Side-chain changes in a minibinder against MarR

The binder covered a largely helical surface of the bacterial DNA-binding transcriptional repressor MarR. One target helix presented valines and an alanine among charged and polar side chains, and neighboring loops, a strand and part of another helix completed the site. The 86-residue minibinder lay against this surface with its second and third helices.

Target sequence: MAQQNLADVLGLWHRALVSSVRHDAPDLTTRQMAILLSVYTTSPPHTVRGLAAELGVAKPVITRALDSLSVHGYLKRKRDEKDRRSVLVQRTVKGAVYLSEFRDSVVRAGEPQRPQADHTAQTPAQAL

Starting binder sequence: SKKMQKKTKKLLKKNAKMLKKLFKKLKKAGSGSKAHKKAMKNAYDIKDAYMRLYRMFQSALANGEDMYAEIFGLLQIMEKDIKDAE

The predicted pose of the binder on its target:
């Protein structure tokens, strides 16, 4: 299914990004998209500290990205009742829908193009 | 499947009713507080997602695509978001 050469992978990425622009998707930074995908594709719990470690950046960088993602409505934050120094990052339906639509764009970008030659036979009815 | 299509349509209607009730409560409580403004924005974010899920459902019907389990799962997240917002 997937071929792994560089041009094919960049082509997939290119077509998915162009589709997002054409559908007026929000202009998310690389950090914002990475955080969003981490929260929605890996098992909870997700914390500010854990995301900072995963991305290799300071916690304030994560907090700023989460502020923007929260303005879009794609994530929400909740203080951990069991550890009040920990901030949980939770999914929203709006973020889940956004990523579902983004995933559909990636799938379509990876599908073979099929301009069919005229292989639809019209007939041969029978002649007998 | 046709069974999942019916479940999904039912949950879509349920979420529409719950969302309408949420907006009615928030507008009736109307205040200029920052907490109220945040609650209204959250409700509008959920409404935007509802409209997109509604379009996804109609598209699945029109194209004969079996996306109902996925749409159902997204509607369950929406149901939780609406309840959290109440």
């Amino acid at each position: 299914m997937a071929q792994q050469n560089l041009a094919d992978v960049l082509g997939l990425w290119h077509r998915a990004l162009v589709s997002s622009v054409r559908h007026d998707a929000p202009d998310l930074t690389t950090r914002q998209m990475a955080i969003l995908l981490s929260v929605y594709t890996t098992s909870p719990p997700h914390t500010v500290r854990g995301l900072a470690a995963e991305l290799g950046v300071a916690k304030p960088v994560i907090t700023r990205a989460l502020d923007s993602l929260s303005v879009h409505g794609y994530l929400k934050r909740k203080r951990d009742e069991k550890d009040r120094r920990s901030v949980l990052v939770q999914r929203t339906v709006k973020g889940a829908v956004y990523l579902s639509e983004f995933r559909d764009s990636v799938v379509r970008a990876g599908e073979p193009q099929r301009p069919q030659a005229d292989h639809t036979a019209q007939t041969p009815a029978q002649a007998l | 499947s046709k069974k999942m299509q019916k479940k999904t349509k039912k949950l879509l209607k349920k979420n529409a009713k719950m969302l309408k009730k949420l907006f009615k409560k928030l507008k009736k409580a109307g205040s200029g507080s920052k907490a109220h403004k945040k609650a209204m924005k959250n409700a509008y974010d959920i409404k935007d997602a509802y409209m997109r899920l509604y379009r996804m459902f109609q598209s699945a019907l029109a194209n004969g695509e079996d996306m109902y389990a996925e749409i159902f799962g997204l509607l369950q997240i929406m149901e939780k978001d609406i309840k959290d917002a109440e």

Every structure and every effect on binding described here was predicted computationally, and none was measured. Each round made a change to the baseline, meaning the best design up to that point, and was compared with it.

1. D45→P replaced a helix 2 aspartate that rested against target K94 and formed a salt bridge with it. The variant was a poorer predicted binder. Proline only grazed K94, although binder R52 gained packing against target E101. Loss of the charge pair was a likely cause, and proline, lacking a backbone amide hydrogen, may also have strained the helix.

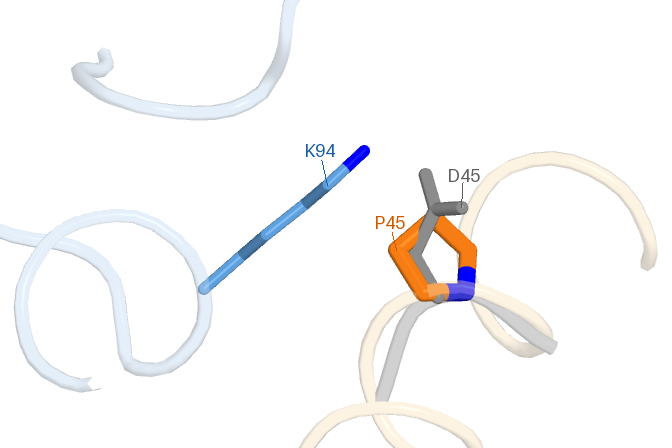
D45→P near target K94, with the old binder laid onto the new pose; the old side chain is gray, the new one orange and target residues blue. These views use one predicted model apiece and draw its polar contacts as dashes; the description keeps to bonds found in a majority of the models.

2. R52→M altered a helix 2 arginine that lay against target V97 and paired with target E101. Predicted affinity decreased sharply, and the binder could not be placed reliably. Methionine can mimic the hydrocarbon stem of arginine but not its charged tip, which suggested that the salt bridge to E101 mattered.

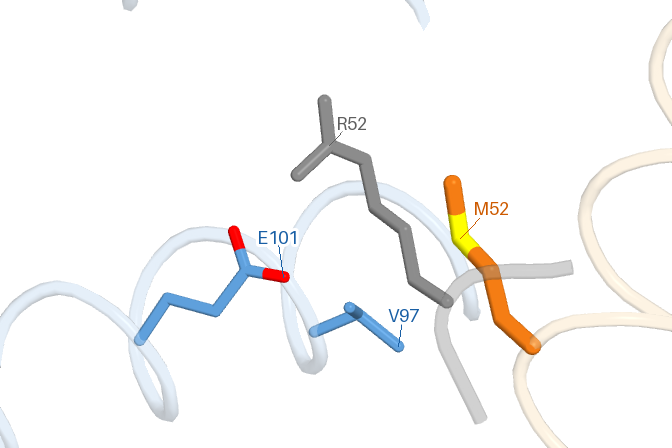
R52→M with target V97 and E101.

3. F72→Y added a hydroxyl to a helix 3 ring that had no consistent contact with the target. By the model, the variant was more likely to bind, and it became the baseline. Tyrosine made no lasting contact either, so the interface contacts did not explain the gain.

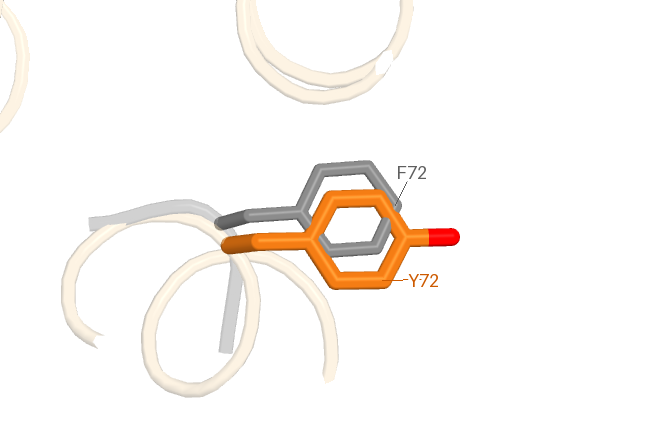
F72→Y, with no target residue near enough to be drawn.

4. M78→H exchanged a helix 3 methionine that leaned on target V93. The change was predicted to destabilize the complex severely, and no dependable binding arrangement emerged. A rigid, polar imidazole was probably a poor substitute for a flexible, nonpolar chain that could mold itself to the valine.

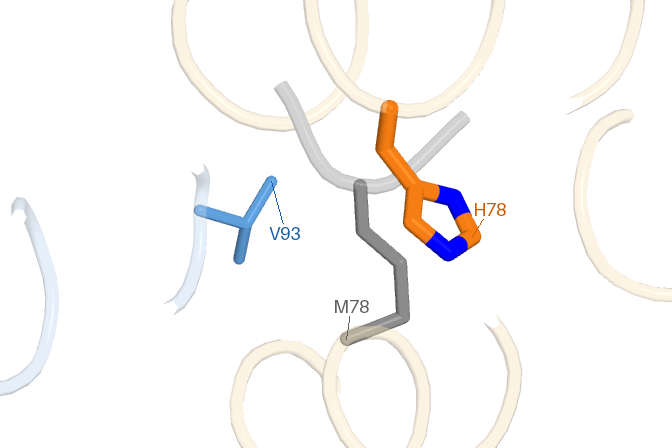
M78→H beside target V93.

5. I46→L moved the branch point of a helix 2 side chain that only brushed target V93 in the baseline. Predicted affinity was essentially unchanged, and isoleucine stayed. Leucine touched V93 just as lightly. Binder K41 lost its hydrogen bond to the backbone of target V71 and approached the similarly charged target K94, with no evident net cost.

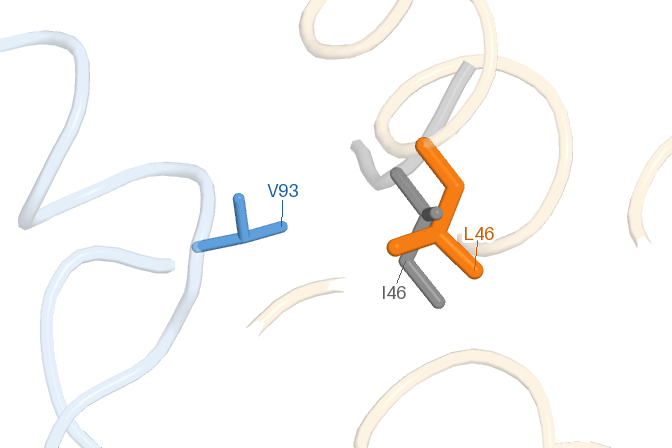
I46→L next to target V93.

6. A49→L enlarged a helix 2 alanine seated against target V93. The result was a much poorer predicted binder. Leucine reached target V93, K94 and V97, but the binder shifted. Its M56 met target S100, while its D45 lost both packing and salt bridge with K94, and its K41 lost the hydrogen bond to target V71. The extra bulk apparently displaced interactions worth more than those it added.

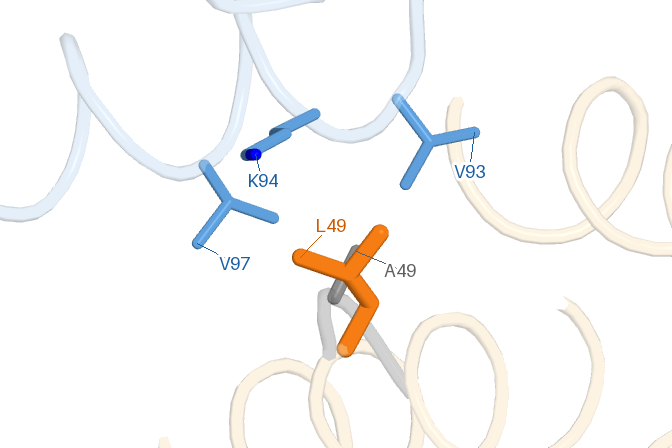
A49→L among target V93, K94 and V97.

7. D81→W replaced a helix 3 aspartate that formed a salt bridge with target K76, touched target V93 and hydrogen-bonded to that valine's backbone. The model made this variant far less likely to bind and gave it no trustworthy placement. The large indole could neither pair with lysine nor accept the hydrogen bond as aspartate had, and it may have crowded the site.

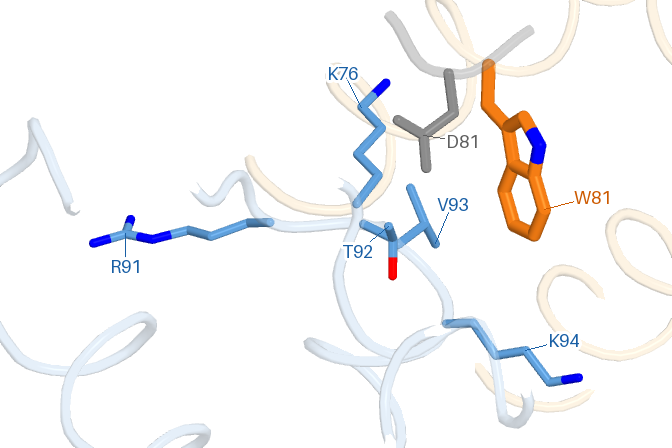
D81→W with target K76, R91, T92, V93 and K94.

8. D45→W put an aromatic side chain in place of the helix 2 aspartate paired with target K94. Predicted affinity fell steeply. The modelled complex was too uncertain for contacts to be assigned, but removal of the negative charge, together with much greater bulk, offered a plausible explanation.

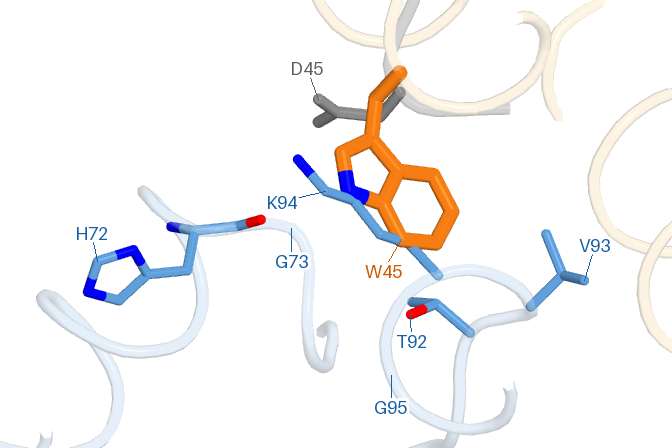
D45→W laid onto the earlier design's pose, with target H72, G73, T92, V93, K94 and G95.

9. D45→E lengthened the same partner of target K94 by a methylene group while preserving its charge. This was predicted to destabilize the complex greatly, and the binder found no well-defined position. Charge alone was evidently insufficient, perhaps because only the shorter aspartate placed its carboxylate suitably in the available space.

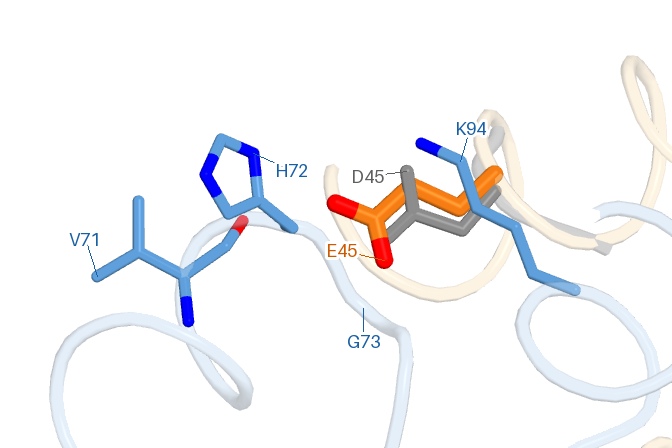
D45→E superimposed on the earlier design's pose, with target V71, H72, G73 and K94.

10. D45→I substituted a branched hydrocarbon for the aspartate that both touched and ion-paired with target K94. The variant was much less likely to bind, by the model. Isoleucine still lay against K94, but the salt bridge was gone, as was the hydrogen bond from binder K41 to target V71. Nonpolar contact seemed unable to replace these polar links.

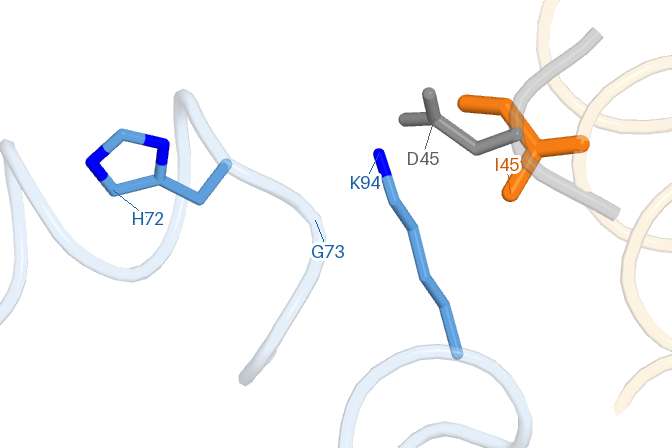
D45→I near target H72, G73 and K94.

11. A49→D introduced a carboxylate where the helix 2 alanine met target V93. A large decrease in predicted affinity followed, with no reliable docked structure. Burying a charge against valine would carry a heavy cost in lost hydration. Together with the leucine variant, this suggested that the position needed to be both small and nonpolar.

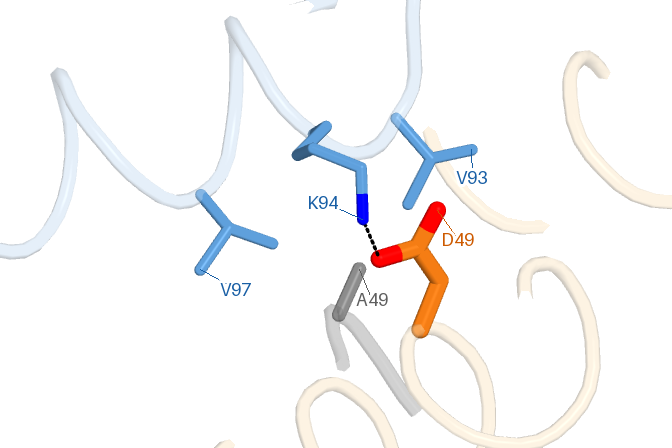
A49→D with target V93, K94 and V97.

12. D81→N converted to an amide the aspartate that engaged target K76 and V93. The variant was a far poorer predicted binder. Asparagine kept the hydrogen bond to the V93 backbone and lay against target T92 and V93, but formed no salt bridge. Binder D84 also lost its bridge to K76, and binder K80 no longer sat near that lysine. In this baseline, attraction to K76 appeared to be an important restraint on helix 3.

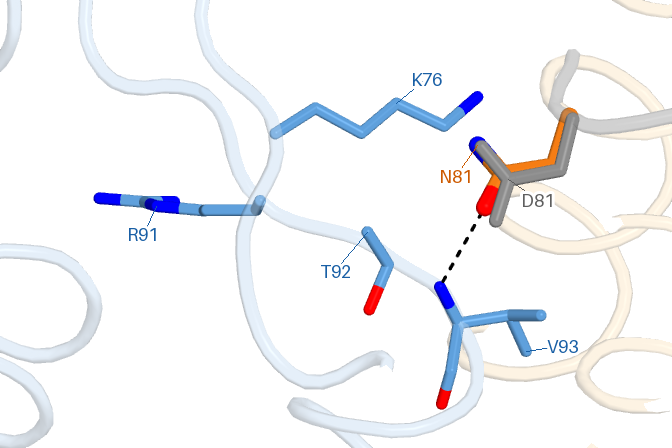
D81→N with target K76, R91, T92 and V93.

13. M67→R changed a methionine, in the loop between helices 2 and 3, that scarcely reached target D104. The change was predicted to stabilize the complex and was carried forward with F72→Y. Arginine formed a salt bridge with D104, which presumably outweighed any repulsion from the nearby target R103.

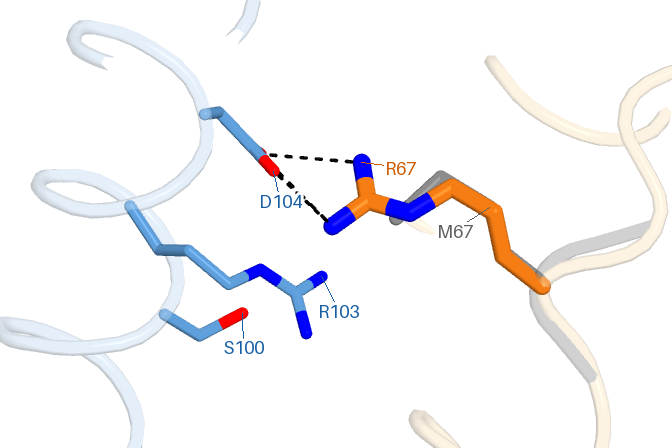
M67→R with target S100, R103 and D104, the old binder laid onto the new pose.

14. N63→M replaced a helix 2 asparagine that made no persistent contact with the target. By the model, the variant was about as likely to bind as the baseline, and it was not kept. Methionine also found no regular partner, although binder I46 settled against target V93. The position probably lay too far from the interface to matter much.

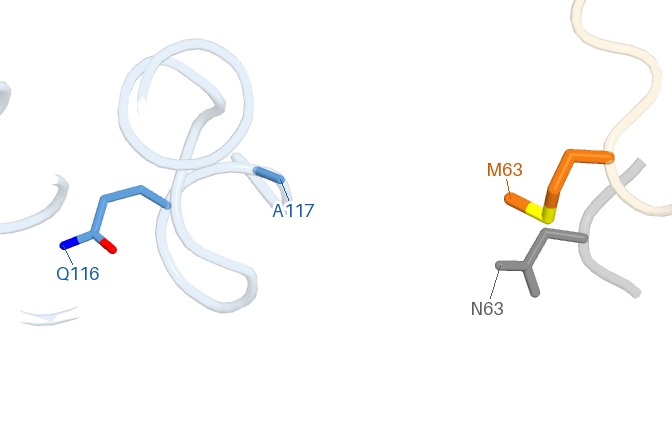
N63→M with target Q116 and A117.

15. I77→F placed an aromatic ring where a helix 3 isoleucine rested on target V93. Predicted affinity increased, and the variant became the baseline. Phenylalanine spread across target R91, T92, V93 and A96, while binder M56 gained packing against target E101 and binder D81 against V93. Target K76 lost its salt bridges to binder D81 and D84, along with its unfavorable proximity to binder K80. The broader packing of the ring seemed to more than repay the lost charge pairs.

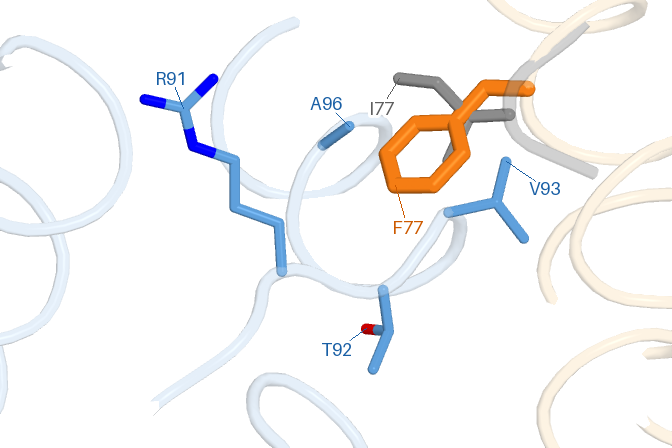
I77→F with target R91, T92, V93 and A96.

16. D48→I removed the charge from a helix 2 residue that lay alongside target K94. The change was predicted neither to stabilize nor to destabilize the complex appreciably, so aspartate remained. Isoleucine maintained the contact with K94, suggesting that this position supplied packing that either side chain could provide.

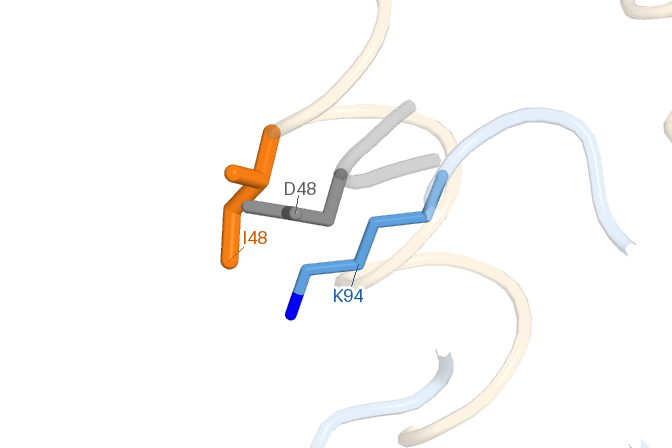
D48→I beside target K94.

17. D81→N was repeated in the current baseline, where the aspartate touched target V93 and hydrogen-bonded to its backbone. Predicted affinity stayed about the same, and the change was not adopted. Asparagine preserved both interactions. The contrast with round 12 probably arose because there was no longer a salt bridge to target K76 to lose, and an amide could serve as the hydrogen-bond acceptor.

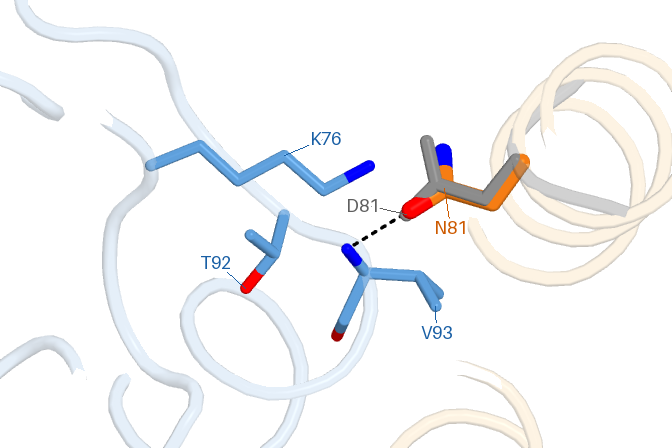
D81→N near target K76, T92 and V93.

18. D81→E extended the same aspartate, which contacted target V93 and bonded to its backbone. The variant was a comparable predicted binder, and the baseline stood. Glutamate retained the hydrogen bond and rested on target T92 as well as V93. In this setting, extra length appeared tolerable provided that an acceptor oxygen still reached the backbone.

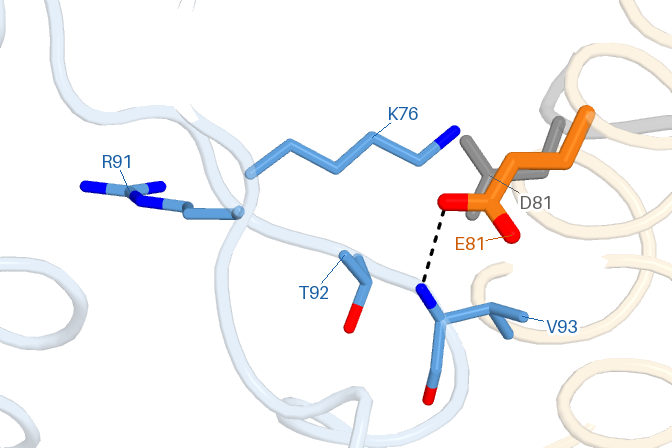
D81→E with target K76, R91, T92 and V93.

19. D45→L put leucine in place of the helix 2 aspartate that still touched target K94 and formed a salt bridge with it. Predicted affinity decreased, and aspartate was retained. Leucine kept only the packing, and binder K41 lost its contact with target V71 and its hydrogen bonds to the backbones of target S70 and V71. Binder D48 took over the salt bridge to K94, which may have softened the loss.

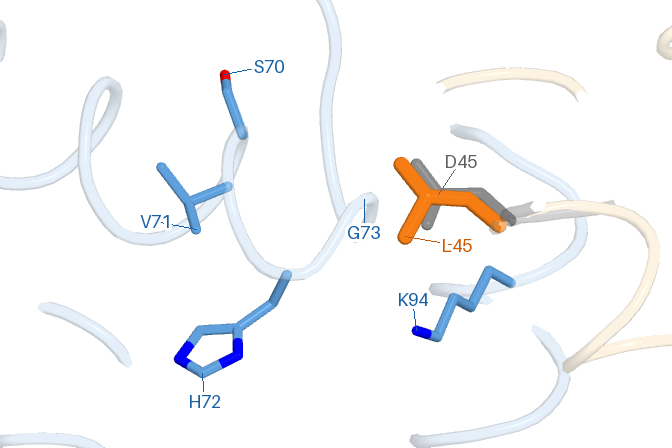
D45→L with target S70, V71, H72, G73 and K94.

The best design overall was that of round 15, carrying M67→R/F72→Y/I77→F. It was a far better predicted binder than the starting design, and its interface was modelled with confidence.

Final binder sequence: SKKMQKKTKKLLKKNAKMLKKLFKKLKKAGSGSKAHKKAMKNAYDIKDAYMRLYRMFQSALANGEDRYAEIYGLLQFMEKDIKDAE

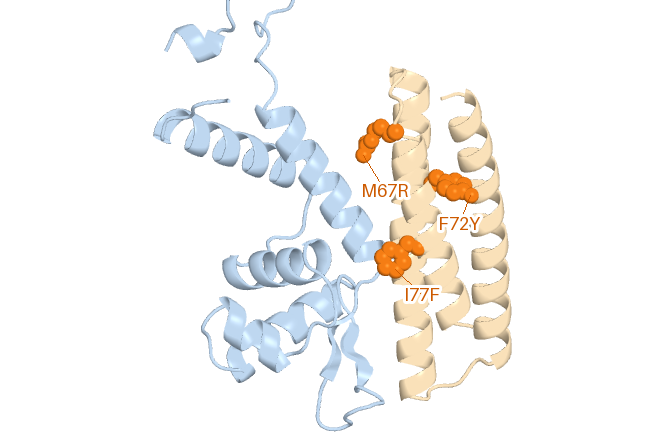
The final complex, with the target pale blue, the binder pale orange and the side chains that differ from the start shown as orange spheres.

The predictions favored a binder that covered target V93, A96 and V97 with closely fitted nonpolar side chains. On the binder, this meant a small alanine at position 49, a broad phenylalanine at 77 and a flexible methionine at 78. Binder L53 and L74 completed the patch but were not varied. Away from the contact surface, tyrosine was preferred to phenylalanine at 72, for reasons that remained unclear.

Around that patch, the predictions favored complementary charges: binder D45 with target K94, binder R52 with target E101, and binder R67 with target D104. At 45, aspartate surpassed every alternative tried, including glutamate. Binder E70 engaged target S100 and R103, and binder K41 bonded to the backbones of target S70 and V71, although neither was tested directly. Binder position 81 suited a hydrogen-bond acceptor for the target V93 backbone, and its charge appeared to matter only while it paired with target K76. The changes tried at binder positions 46, 48 and 63 made little difference. The changes to avoid, by the model, were added bulk or charge at 49, a polar ring at 78, tryptophan at 81, and replacement of the salt-bridging residues at 45 and 52.